Nanobody mutations against an AlpA family transcriptional regulator

The target was an AlpA family transcriptional regulator from Gammaproteobacteria, and the sequence used may be a single domain of it. Proteins of this family are small DNA-binding regulators. The binder was a nanobody of 121 residues. Both chains are numbered sequentially from their first residue, so the nanobody positions do not follow an antibody numbering scheme.

Target sequence: MTHAVAVTHSNGFSCPGNWSTVQQLCRLYQVSRTTWWRWSKAPGFPAPVRFGRAVRWDAAAVEAFLTQREV

Starting nanobody sequence: QVQLQESGGGLEQPGGSLRLSCATSGVTSIVLGVGWYRQAPGKQRELVATFDILGGRDYADFVEGRFTISRDNAKNTVYLQMNGLRPEDTAVYYCHAAIFNRRLLRVYDYWGQGTQVTVSS

Predicted starting complex, target first:
């Protein structure tokens, strides 16, 4: 069993709303891992952050990036 | 309300060309991708081409380089240029958009009503 614990925070009482796995983001945007990989290589795409062995994406940064690109 | 309006279908001879257009309106959120699907009588709807938000394009194998998807950013319009038409391309062509609703945090699929393409031998 894994804990859904915030990995960077001052209080420890809430999950970081912004930190997501690649699996969560692919489900959210309804894209394949292959599509996500292509997106992640685009200039300016938010880089993931490493928390120990875990790799996480700032969900808010990803949304902001996509919003700028839709035009 | 999101609306997709296709145009440009019609009757053509083998080897001929058509350009399909899909105008989008009413979008207030993030368009993750647009594309074209087709459905021939008695067959399942199948992907023809897609164009995603970061410019990635994908085509079905049967396209064999004959069709090109493109977008006019200023007009919110997606095109499918169809060259080298064959009788097996006869189908209703549907525009599709995958739109991420930022309020509901969910992707919704939108479809146009379709435009008929007929290629007679």
């Amino acid at each position: 069993m894994t804990h859904a614990v915030a990995v960077t925070h001052s209080n420890g009482f809430s999950c970081p709303g912004n930190w997501s796995t690649v699996q969560q983001l692919c489900r959210l945007y309804q894209v394949s891992r292959t599509t996500w990989w292509r997106w992640s290589k685009a200039p300016g795409f938010p880089a993931p952050v490493r928390f120990g062995r875990a790799v996480r994406w700032d969900a808010a940064a990803v949304e902001a990036f996509l919003t700028q690109r839709e035009v | 309300q999101v609306q997709l309006q296709e145009s440009g279908g019609g009757l053509e001879q083998p080897g001929g060309s058509l350009r399909l257009s899909c105008a989008t309106s009413g979008v207030t959120s993030i368009v993750l991708g647009v594309g074209w699907y087709r459905q021939a009588p008695g067959k399942q709807r199948e992907l023809v081409a897609t164009f995603d938000i970061l410019g990635g394009r994908d085509y079905a194998d049967f396209v064999e380089g004959r069709f090109t998807i493109s977008r006019d950013n200023a007009k919110n319009t997606v095109y499918l240029q169809m060259n080298g038409l064959r009788p097996e391309d006869t189908a209703v062509y549907y525009c599709h958009a995958a739109i991420f609703n930022r309020r509901l945090l969910r992707v919704y699929d939108y479809w146009g009503q379709g435009t008929q393409v007929t290629v007679s031998s």

The modelled site on the target combined helical residues (Leu28, Tyr29, Thr35, Arg38, Trp39, Glu63, Phe65, Leu66, Thr67 and Arg69) with loop residues (Gln30, Val31, Ala42, Phe45 and Glu70). It was therefore a largely greasy and aromatic surface, dotted with charges of both signs.

The starting nanobody met this surface with all three of its variable loops. In CDR1, Ile30 lay against target Leu66 and Thr67, and Leu32 against target Tyr29. In CDR2, Asp52 formed a salt bridge with target Arg38 and a hydrogen bond to target Trp39, while Ile53 and Leu54 covered Trp39 and its neighbors. In CDR3, Phe100 sat on target Leu28 and Tyr29, Arg102 lay against target Glu63, and Val107 touched target Tyr29 and Gln30.

The structures and the verdicts below were all computed; none comes from a measured affinity, and whether any of these designs binds in reality is unknown. Each round started from the best design so far, and its mutations were kept only if the prediction improved.

Round 1. The mutations were I30P in CDR1 and D52H in CDR2. Ile30 had rested on target Leu66 and Thr67, and Asp52 had paired with target Arg38 and hydrogen-bonded to target Trp39. Adding I30P and D52H to the binder was predicted to make binding weaker, so the starting design stayed in place. Pro30 kept both of the old contacts and also reached target Glu63. His52 lost both polar contacts and only grazed target Val71, and the neighboring Ile53 no longer touched target Glu70. The likely reason is the loss of the negative charge opposite Arg38, although the two mutations were not separated.

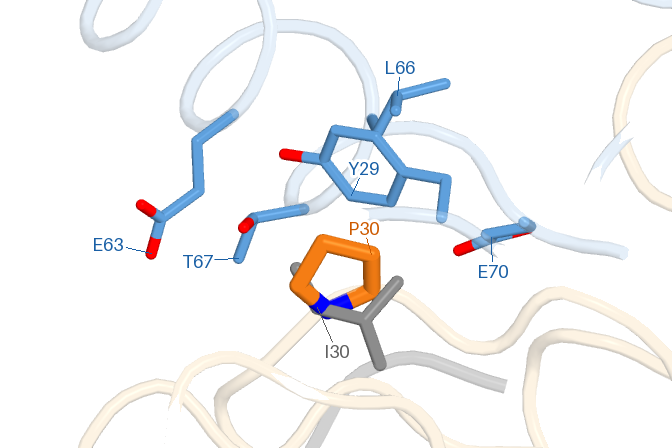
Close-up of I30P, with the old side chain in gray, the new one in orange and target residues Tyr29, Glu63, Leu66, Thr67 and Glu70 in blue. These views use one predicted model apiece and draw its polar contacts as dashes; the description keeps to bonds found in a majority of the models.

Round 2. The mutations were L32M in CDR1 and R102Y in CDR3. Leu32 had lain against target Tyr29, and Arg102 against target Glu63. Computationally, the binder carrying L32M and R102Y bound far less favorably than the best design so far, and neither mutation was kept. The model gave no reliable placement for either new side chain, so new contacts could not be read. R102Y did remove a positive charge that had sat beside an acidic target residue, which may have contributed.

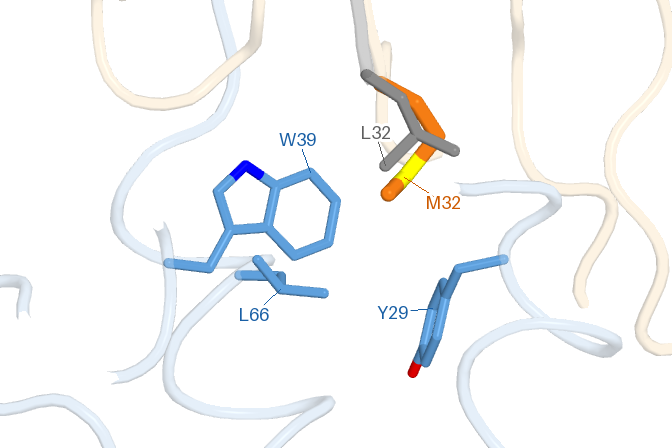
Close-up of L32M, with target residues Tyr29, Trp39 and Leu66.

Round 3. The mutations were S29A in CDR1 and F100I in CDR3. Ser29 had made only slight contact with target Glu70, whereas Phe100 had covered target Leu28 and Tyr29. The thing to know about S29A with F100I is that the pair was predicted to weaken the interaction with the target severely. The best design so far was unchanged. Neither new residue was placed with confidence. Isoleucine is greasy but has no aromatic ring to set against Tyr29, which is a possible reason for the drop.

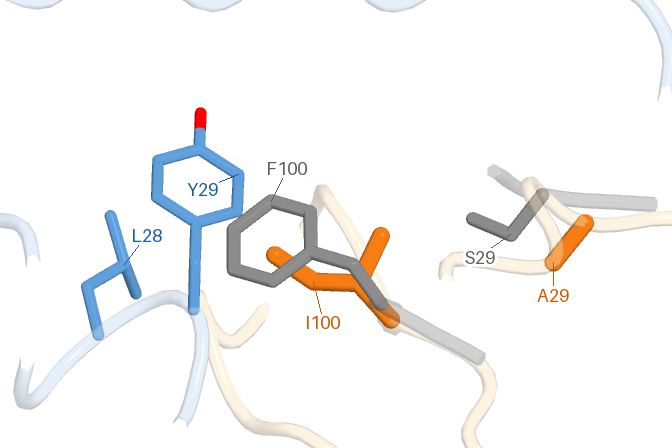
Close-up of F100I and S29A, with target residues Leu28 and Tyr29.

Round 4. The mutations were L32F in CDR1 and I53V in CDR2. Leu32 had touched target Tyr29, and Ile53 had spread over target Trp39, Leu66, Arg69 and Glu70. Set against the best design so far, the double mutant was predicted to be much worse, and it was dropped. The modelled position of both side chains was uncertain. Phenylalanine is bulkier than leucine and valine is smaller than isoleucine, so a poorer fit at either position is plausible, but the round could not show which one mattered.

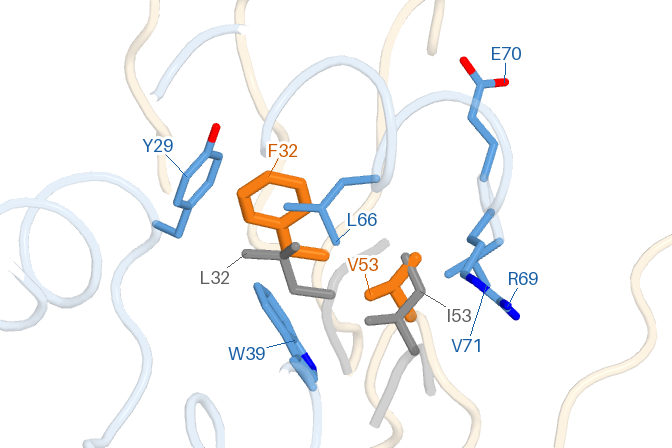
Close-up of I53V and L32F, with target residues Tyr29, Trp39, Leu66, Arg69, Glu70 and Val71.

Round 5. The mutations were S29G in CDR1 and D109H in CDR3. Ser29 had only brushed target Glu70, and Asp109 had no steady contact with the target. Incorporating S29G and D109H was predicted to boost affinity, and the double mutant became the best design so far. Gly29 made no lasting contact, while His109 formed a hydrogen bond to target Gln30. Phe100 of the binder also came to rest on target Glu63. The new hydrogen bond is the most visible candidate for the gain, but S29G was not tested apart from it.

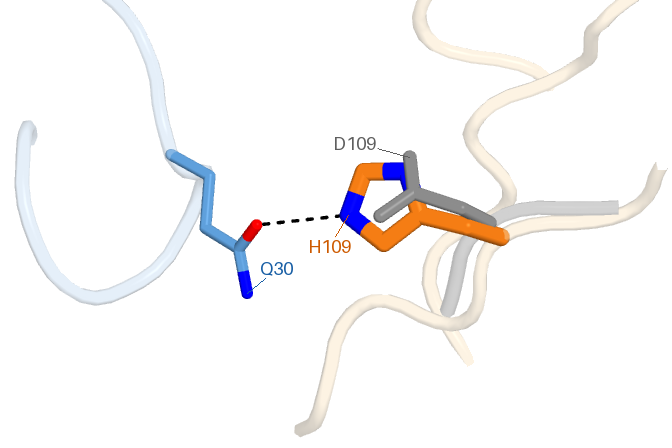
Close-up of D109H, with target residue Gln30.

Round 6. The mutations were L32V in CDR1 and L54F in CDR2. Leu32 had lain on target Tyr29, and Leu54 on target Trp39, Phe65 and Arg69. Adding L32V and L54F to the binder was predicted to make binding weaker, and the design from round 5 was retained. Phe54 reached more of the target than before, adding Ala42, Phe45 and Leu66. Val32, however, made only faint contact with Tyr29 and Trp39, and Arg102 of the binder lost its salt bridge with target Glu63 and its contact with Thr67. A wider contact area at position 54 evidently did not offset the other changes, and the smaller Val32 may have filled its place poorly.

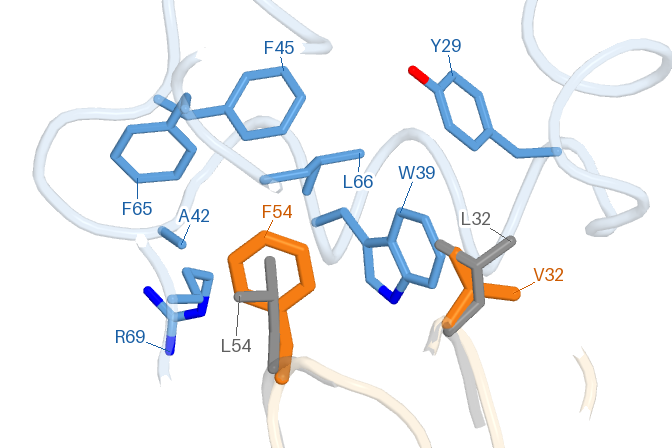
Close-up of L54F and L32V, with target residues Tyr29, Trp39, Ala42, Phe45, Phe65, Leu66 and Arg69.

Round 7. The mutations were D52E in CDR2 and F100Y in CDR3. Asp52 had held target Arg38 by a salt bridge and contacted target Trp39 both by a hydrogen bond and by packing. Phe100 had covered target Leu28, Tyr29 and Glu63. Computationally, the binder carrying D52E and F100Y bound unfavorably compared with the best design so far, which therefore stood. Glu52 kept the salt bridge and the hydrogen bond but not the packing against Trp39, and Tyr100 kept every contact of Phe100. Arg102 of the binder again lost its salt bridge with target Glu63. The longer acidic side chain may have fitted less closely against Trp39, although the effect of the added hydroxyl at position 100 cannot be excluded.

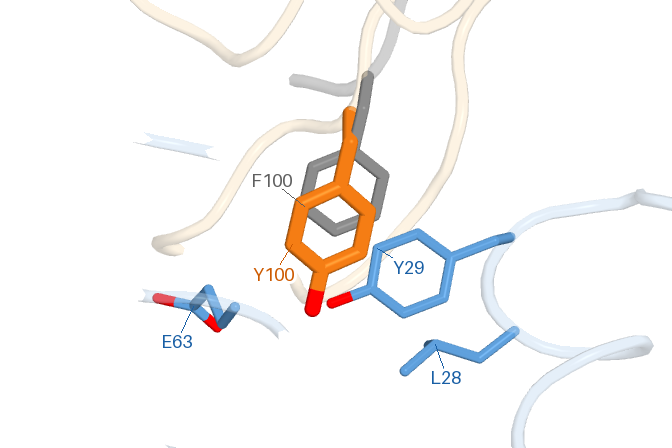
Close-up of F100Y, with target residues Leu28, Tyr29 and Glu63.

Round 8. The mutations were I30Y in CDR1 and G56A in CDR2. Ile30 had sat on target Leu66 and Thr67, and Gly56 had come only marginally close to target Arg38. The thing to know about I30Y with G56A is that the combination was predicted to weaken the interaction with the target by a large margin. Neither mutation was carried forward. The model could not settle the new side chains. Tyrosine is larger and more polar than isoleucine, which may have suited the Leu66 and Thr67 surface badly.

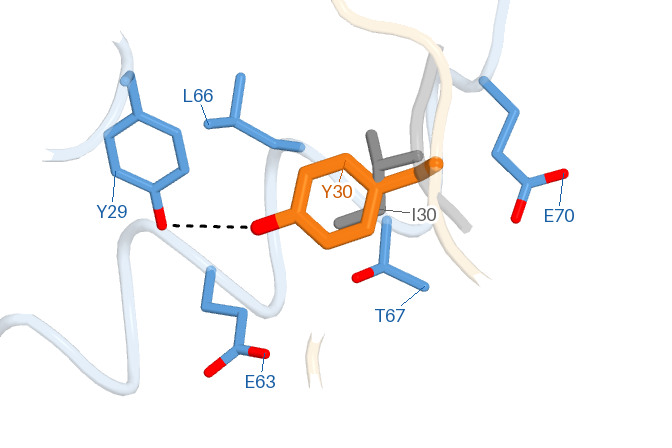
Close-up of I30Y, with target residues Tyr29, Glu63, Leu66, Thr67 and Glu70.

Round 9. The mutations were V31L in CDR1 and L105G in CDR3. Val31 had no steady contact with the target, and Leu105 had made light contact with target Leu28 and Glu63. Set against the best design so far, the double mutant was predicted to be about equivalent, and the earlier design was kept. Leu31 skimmed target Val71, Gly105 retained only a slight touch on Leu28, and Phe100 of the binder moved off target Glu63. Because Leu105 had contributed little contact, its removal plausibly cost little.

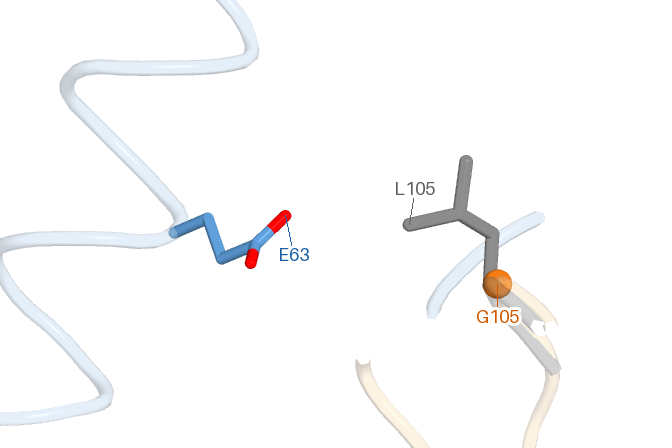
Close-up of L105G, with target residue Glu63.

Round 10. The mutations were V31L in CDR1 and L105R in CDR3, again made on the design from round 5. Val31 had lacked a steady target contact, and Leu105 had only lightly met target Leu28 and Glu63. Incorporating V31L and L105R was predicted to boost affinity, and the double mutant became the best design so far. Leu31 now packed against target Val71, and Arg105 formed a salt bridge with target Glu63. Phe100 of the binder lost its contact with Glu63, while Arg102 gained packing there. Round 9 had shared V31L and differed only at position 105, so arginine was clearly preferred to glycine there, probably because its positive charge answers Glu63.

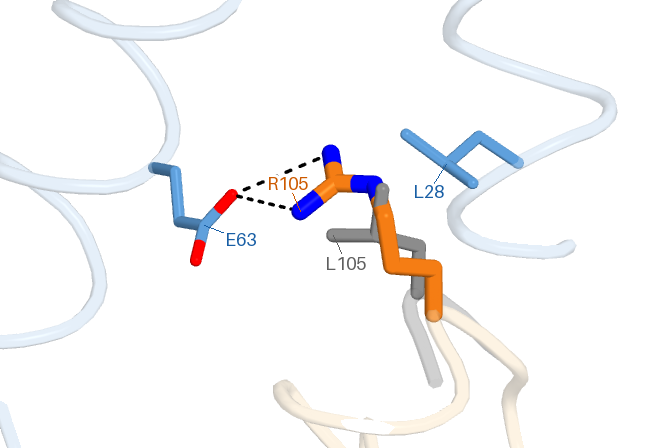
Close-up of L105R, with target residues Leu28 and Glu63.

Round 11. The mutations were L32H in CDR1 and D52G in CDR2. Leu32 had rested on target Tyr29, and Asp52 had held target Arg38 and Trp39. Adding L32H and D52G to the binder was predicted to make binding much weaker, and the design from round 10 was retained. No dependable placement was obtained for either residue. Glycine has no side chain with which to pair with Arg38, and histidine is more polar than leucine; either change could have contributed.

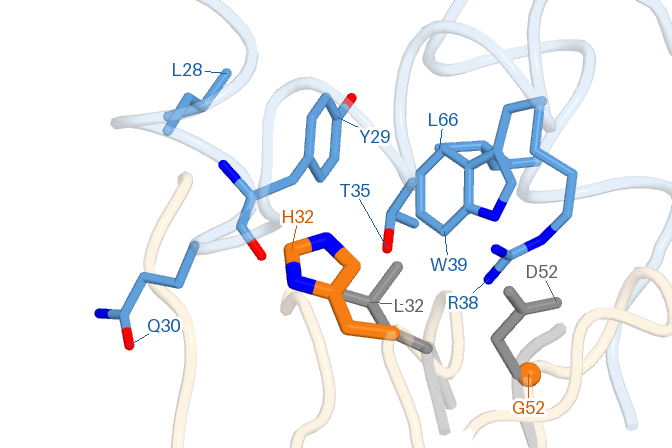
Close-up of L32H and D52G, the variant laid onto the earlier design's pose, with target residues Leu28, Tyr29, Gln30, Thr35, Arg38, Trp39 and Leu66.

Round 12. The mutations were L32A in CDR1 and G56N in CDR2. Leu32 had covered target Tyr29, and Gly56 had hardly met target Arg38. Computationally, the binder carrying L32A and G56N bound far less favorably than the best design so far, and it was set aside. Ala32 kept only a trace of contact with Tyr29. Asn56 packed against Arg38, yet Asp52 of the binder lost its salt bridge with that same residue. Binder Ile30 also left target Thr67, and Arg102 exchanged its salt bridge with target Glu63 for one with Glu70. Alanine was probably too small to cover Tyr29.

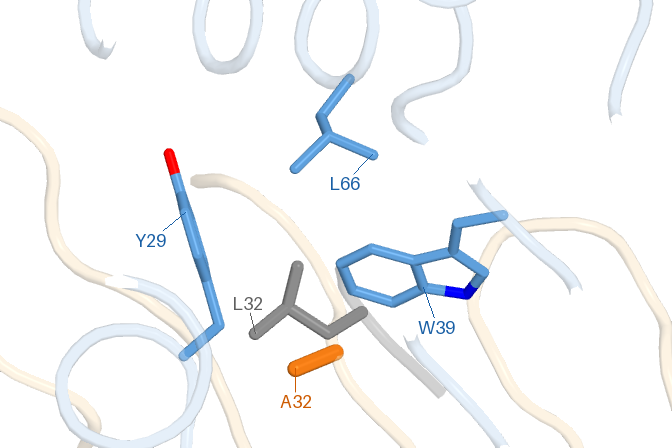
Close-up of L32A, with target residues Tyr29, Trp39 and Leu66.

Round 13. The mutations were I53T in CDR2 and F100L in CDR3. Ile53 had covered target Trp39, Leu66 and Arg69, and Phe100 had covered target Leu28 and Tyr29. The thing to know about I53T with F100L is that it was predicted to weaken the interaction with the target greatly, so neither mutation was adopted. The model was unsure of both new side chains. Threonine is more polar than isoleucine and leucine lacks an aromatic ring, so each mutation may have removed something useful.

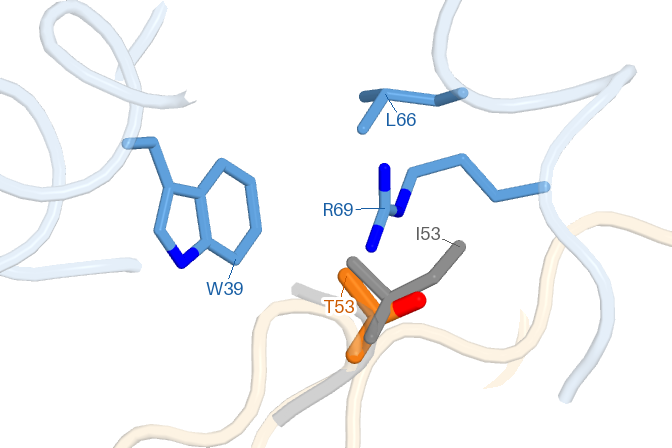
Close-up of I53T, with target residues Trp39, Leu66 and Arg69.

Round 14. The mutations were I30T in CDR1 and G56P in CDR2. Ile30 had lain on target Leu66 and Thr67, and Gly56 had been at the margin of target Arg38. Set against the best design so far, the double mutant was predicted to be far worse, and it was not kept. Thr30 held on to Thr67 but lost Leu66, while Pro56 packed against Arg38. Elsewhere the binder gained contacts: Phe51 with target Val71, Leu54 with Phe45, and Phe100 with Glu63. The smaller, more polar Thr30 may have been a poor match for Leu66, but the contacts do not account for so large a drop.

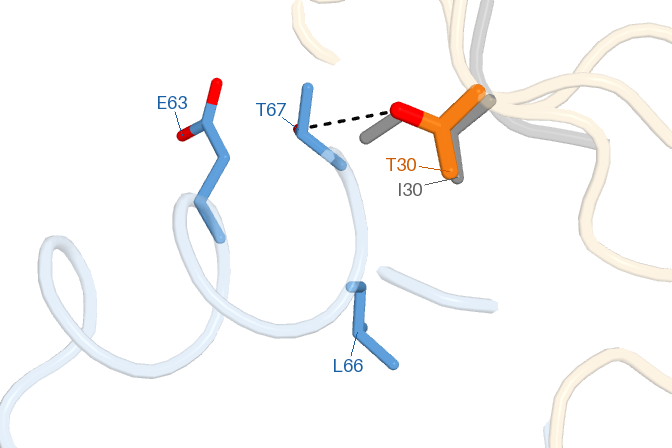
Close-up of I30T, with target residues Glu63, Leu66 and Thr67.

Round 15. The mutations were I53R in CDR2 and F100S in CDR3. Ile53 had packed against target Trp39, Leu66 and Arg69, and Phe100 against target Leu28 and Tyr29. Incorporating I53R and F100S was predicted to reduce affinity sharply, and the best design so far was unchanged. Neither replacement had a trustworthy modelled position. Arg53 would bring a positive charge toward a surface that already contains Arg69, and Ser100 is small and polar where an aromatic ring had been, so both mutations are plausible contributors.

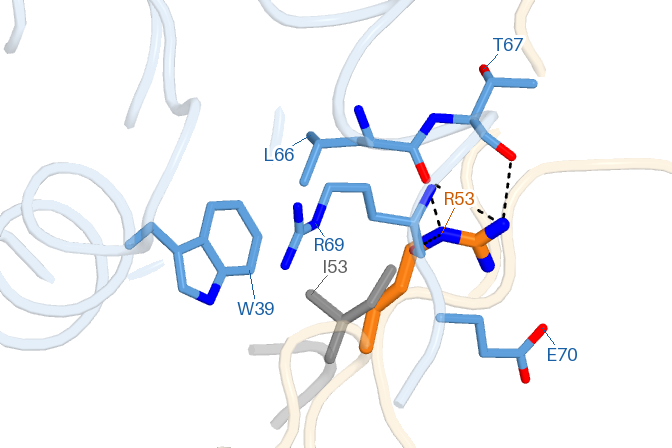
Close-up of I53R, with target residues Trp39, Leu66, Thr67, Arg69 and Glu70.

Round 16. The mutations were L32I and G33I, neighbors in CDR1. Leu32 had contacted target Tyr29, and Gly33 had no steady contact with the target. Adding L32I and G33I to the binder was predicted to make binding tighter, and the pair entered the best design so far. Ile32 touched both Tyr29 and Trp39, and Ile33 lightly met target Val31. The added greasy contact with Trp39 is a likely reason, although the share due to G33I is unknown.

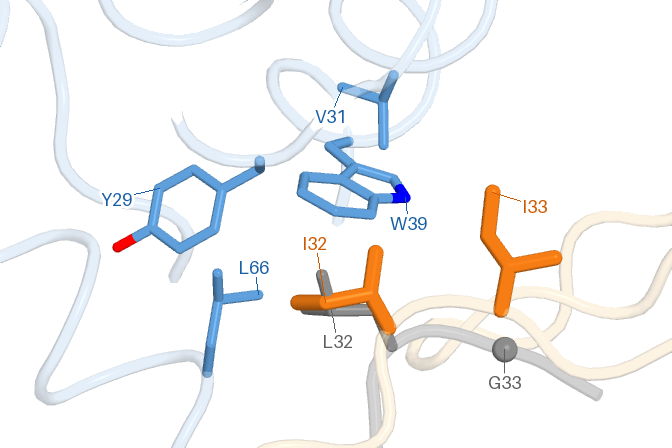
Close-up of L32I and G33I, with target residues Tyr29, Val31, Trp39 and Leu66.

Round 17. The mutations were I30L in CDR1 and A98S in CDR3. Ile30 had packed against target Leu66 and Thr67, and Ala98 had made no steady contact. Computationally, the binder carrying I30L and A98S bound favorably compared with the best design so far, and it took that place. Leu30 kept the same two partners, and Ser98 still had no lasting contact with the target. Binder Leu54 additionally reached target Leu66. That single extra contact explains the gain only in part, and the two mutations were not tested separately.

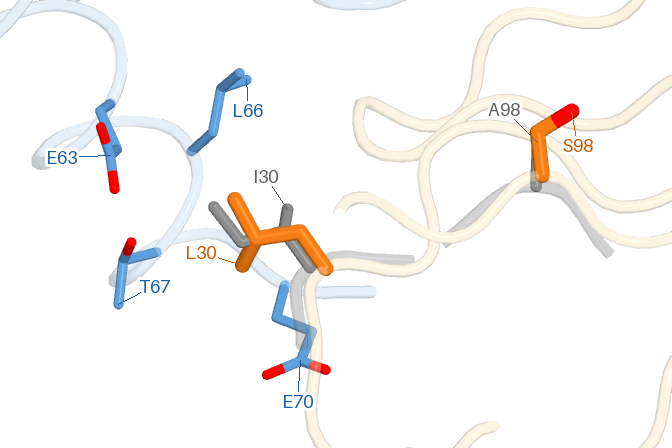
Close-up of I30L and A98S, with target residues Glu63, Leu66, Thr67 and Glu70.

Round 18. The mutations were I32V in CDR1 and G56K in CDR2. Ile32 had lain on target Tyr29 and Trp39, and Gly56 had only approached target Arg38. The thing to know about I32V with G56K is that it was predicted to weaken the interaction with the target, so the design from round 17 remained the best. Val32 kept Trp39 but lost Tyr29. Lys56 packed against Arg38, while binder Asp52 lost both its salt bridge with Arg38 and its packing on Trp39, and Leu54 lost Leu66. Placing a second positive charge beside Arg38 may have disturbed its pairing with Asp52.

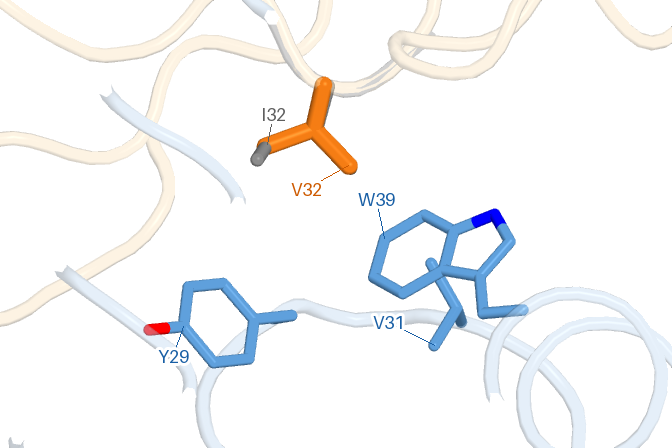
Close-up of I32V, with target residues Tyr29, Val31 and Trp39.

The overall best was the design from round 17, predicted to be far better than the starting nanobody. It carried S29G, I30L, V31L, L32I, G33I, A98S, L105R and D109H.

Final nanobody sequence: QVQLQESGGGLEQPGGSLRLSCATSGVTGLLIIVGWYRQAPGKQRELVATFDILGGRDYADFVEGRFTISRDNAKNTVYLQMNGLRPEDTAVYYCHASIFNRRLRRVYHYWGQGTQVTVSS

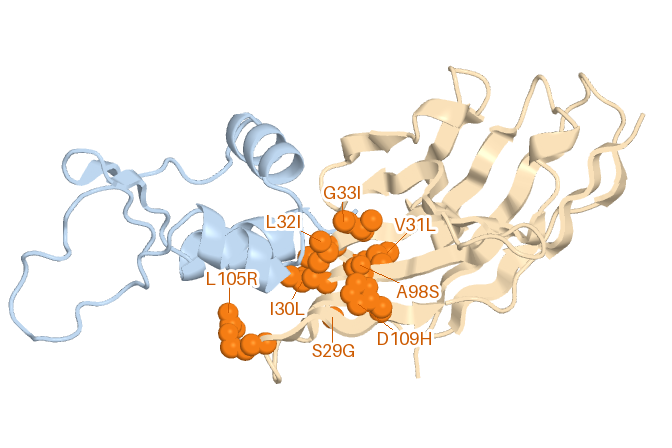
The whole final complex, with the target in pale blue, the binder in pale orange, and the side chains that differ from the start shown as orange spheres.

What this target wants from a binder

The predictions favored a greasy, well-fitted center with charges placed opposite their partners. In CDR1, position 30 suited a medium-sized greasy side chain on target Leu66 and Thr67: leucine was in the best design, while proline, tyrosine and threonine all appeared in weaker ones. Position 32, facing target Tyr29 and Trp39, was exacting. Isoleucine was favored, whereas methionine, phenylalanine, valine, histidine and alanine all came with losses.

In CDR2, Asp52 is best kept for its salt bridge with target Arg38 and its contacts with Trp39; histidine, glutamate and glycine all accompanied weaker predictions. Isoleucine at position 53 should also stay, since valine, threonine and arginine each coincided with a large drop. Leu54 covered Trp39, Phe65, Leu66 and Arg69, and phenylalanine there brought more contacts without a better result. Position 56 is best left as glycine: alanine, asparagine, proline and lysine all appeared in weaker designs, even when they touched Arg38 more. Asp58, never varied, also formed a salt bridge with Arg38 in the final model.

In CDR3, position 100 called for phenylalanine on target Leu28 and Tyr29; isoleucine, leucine, serine and even tyrosine came with losses. Arginine at position 105 suited target Glu63, and histidine at position 109 offered a hydrogen bond to Gln30. Val107, also never varied, kept its contact with Tyr29 and Gln30.

Every round changed two positions at once, so most of these preferences are associations rather than isolated effects; the clearest comparison is arginine over glycine at position 105. The predictions advise against putting polar or undersized side chains in the greasy center, removing the acid opposite Arg38, or adding positive charge near Arg38 and Arg69. They also caution that a higher number of contacts does not by itself mean a better design.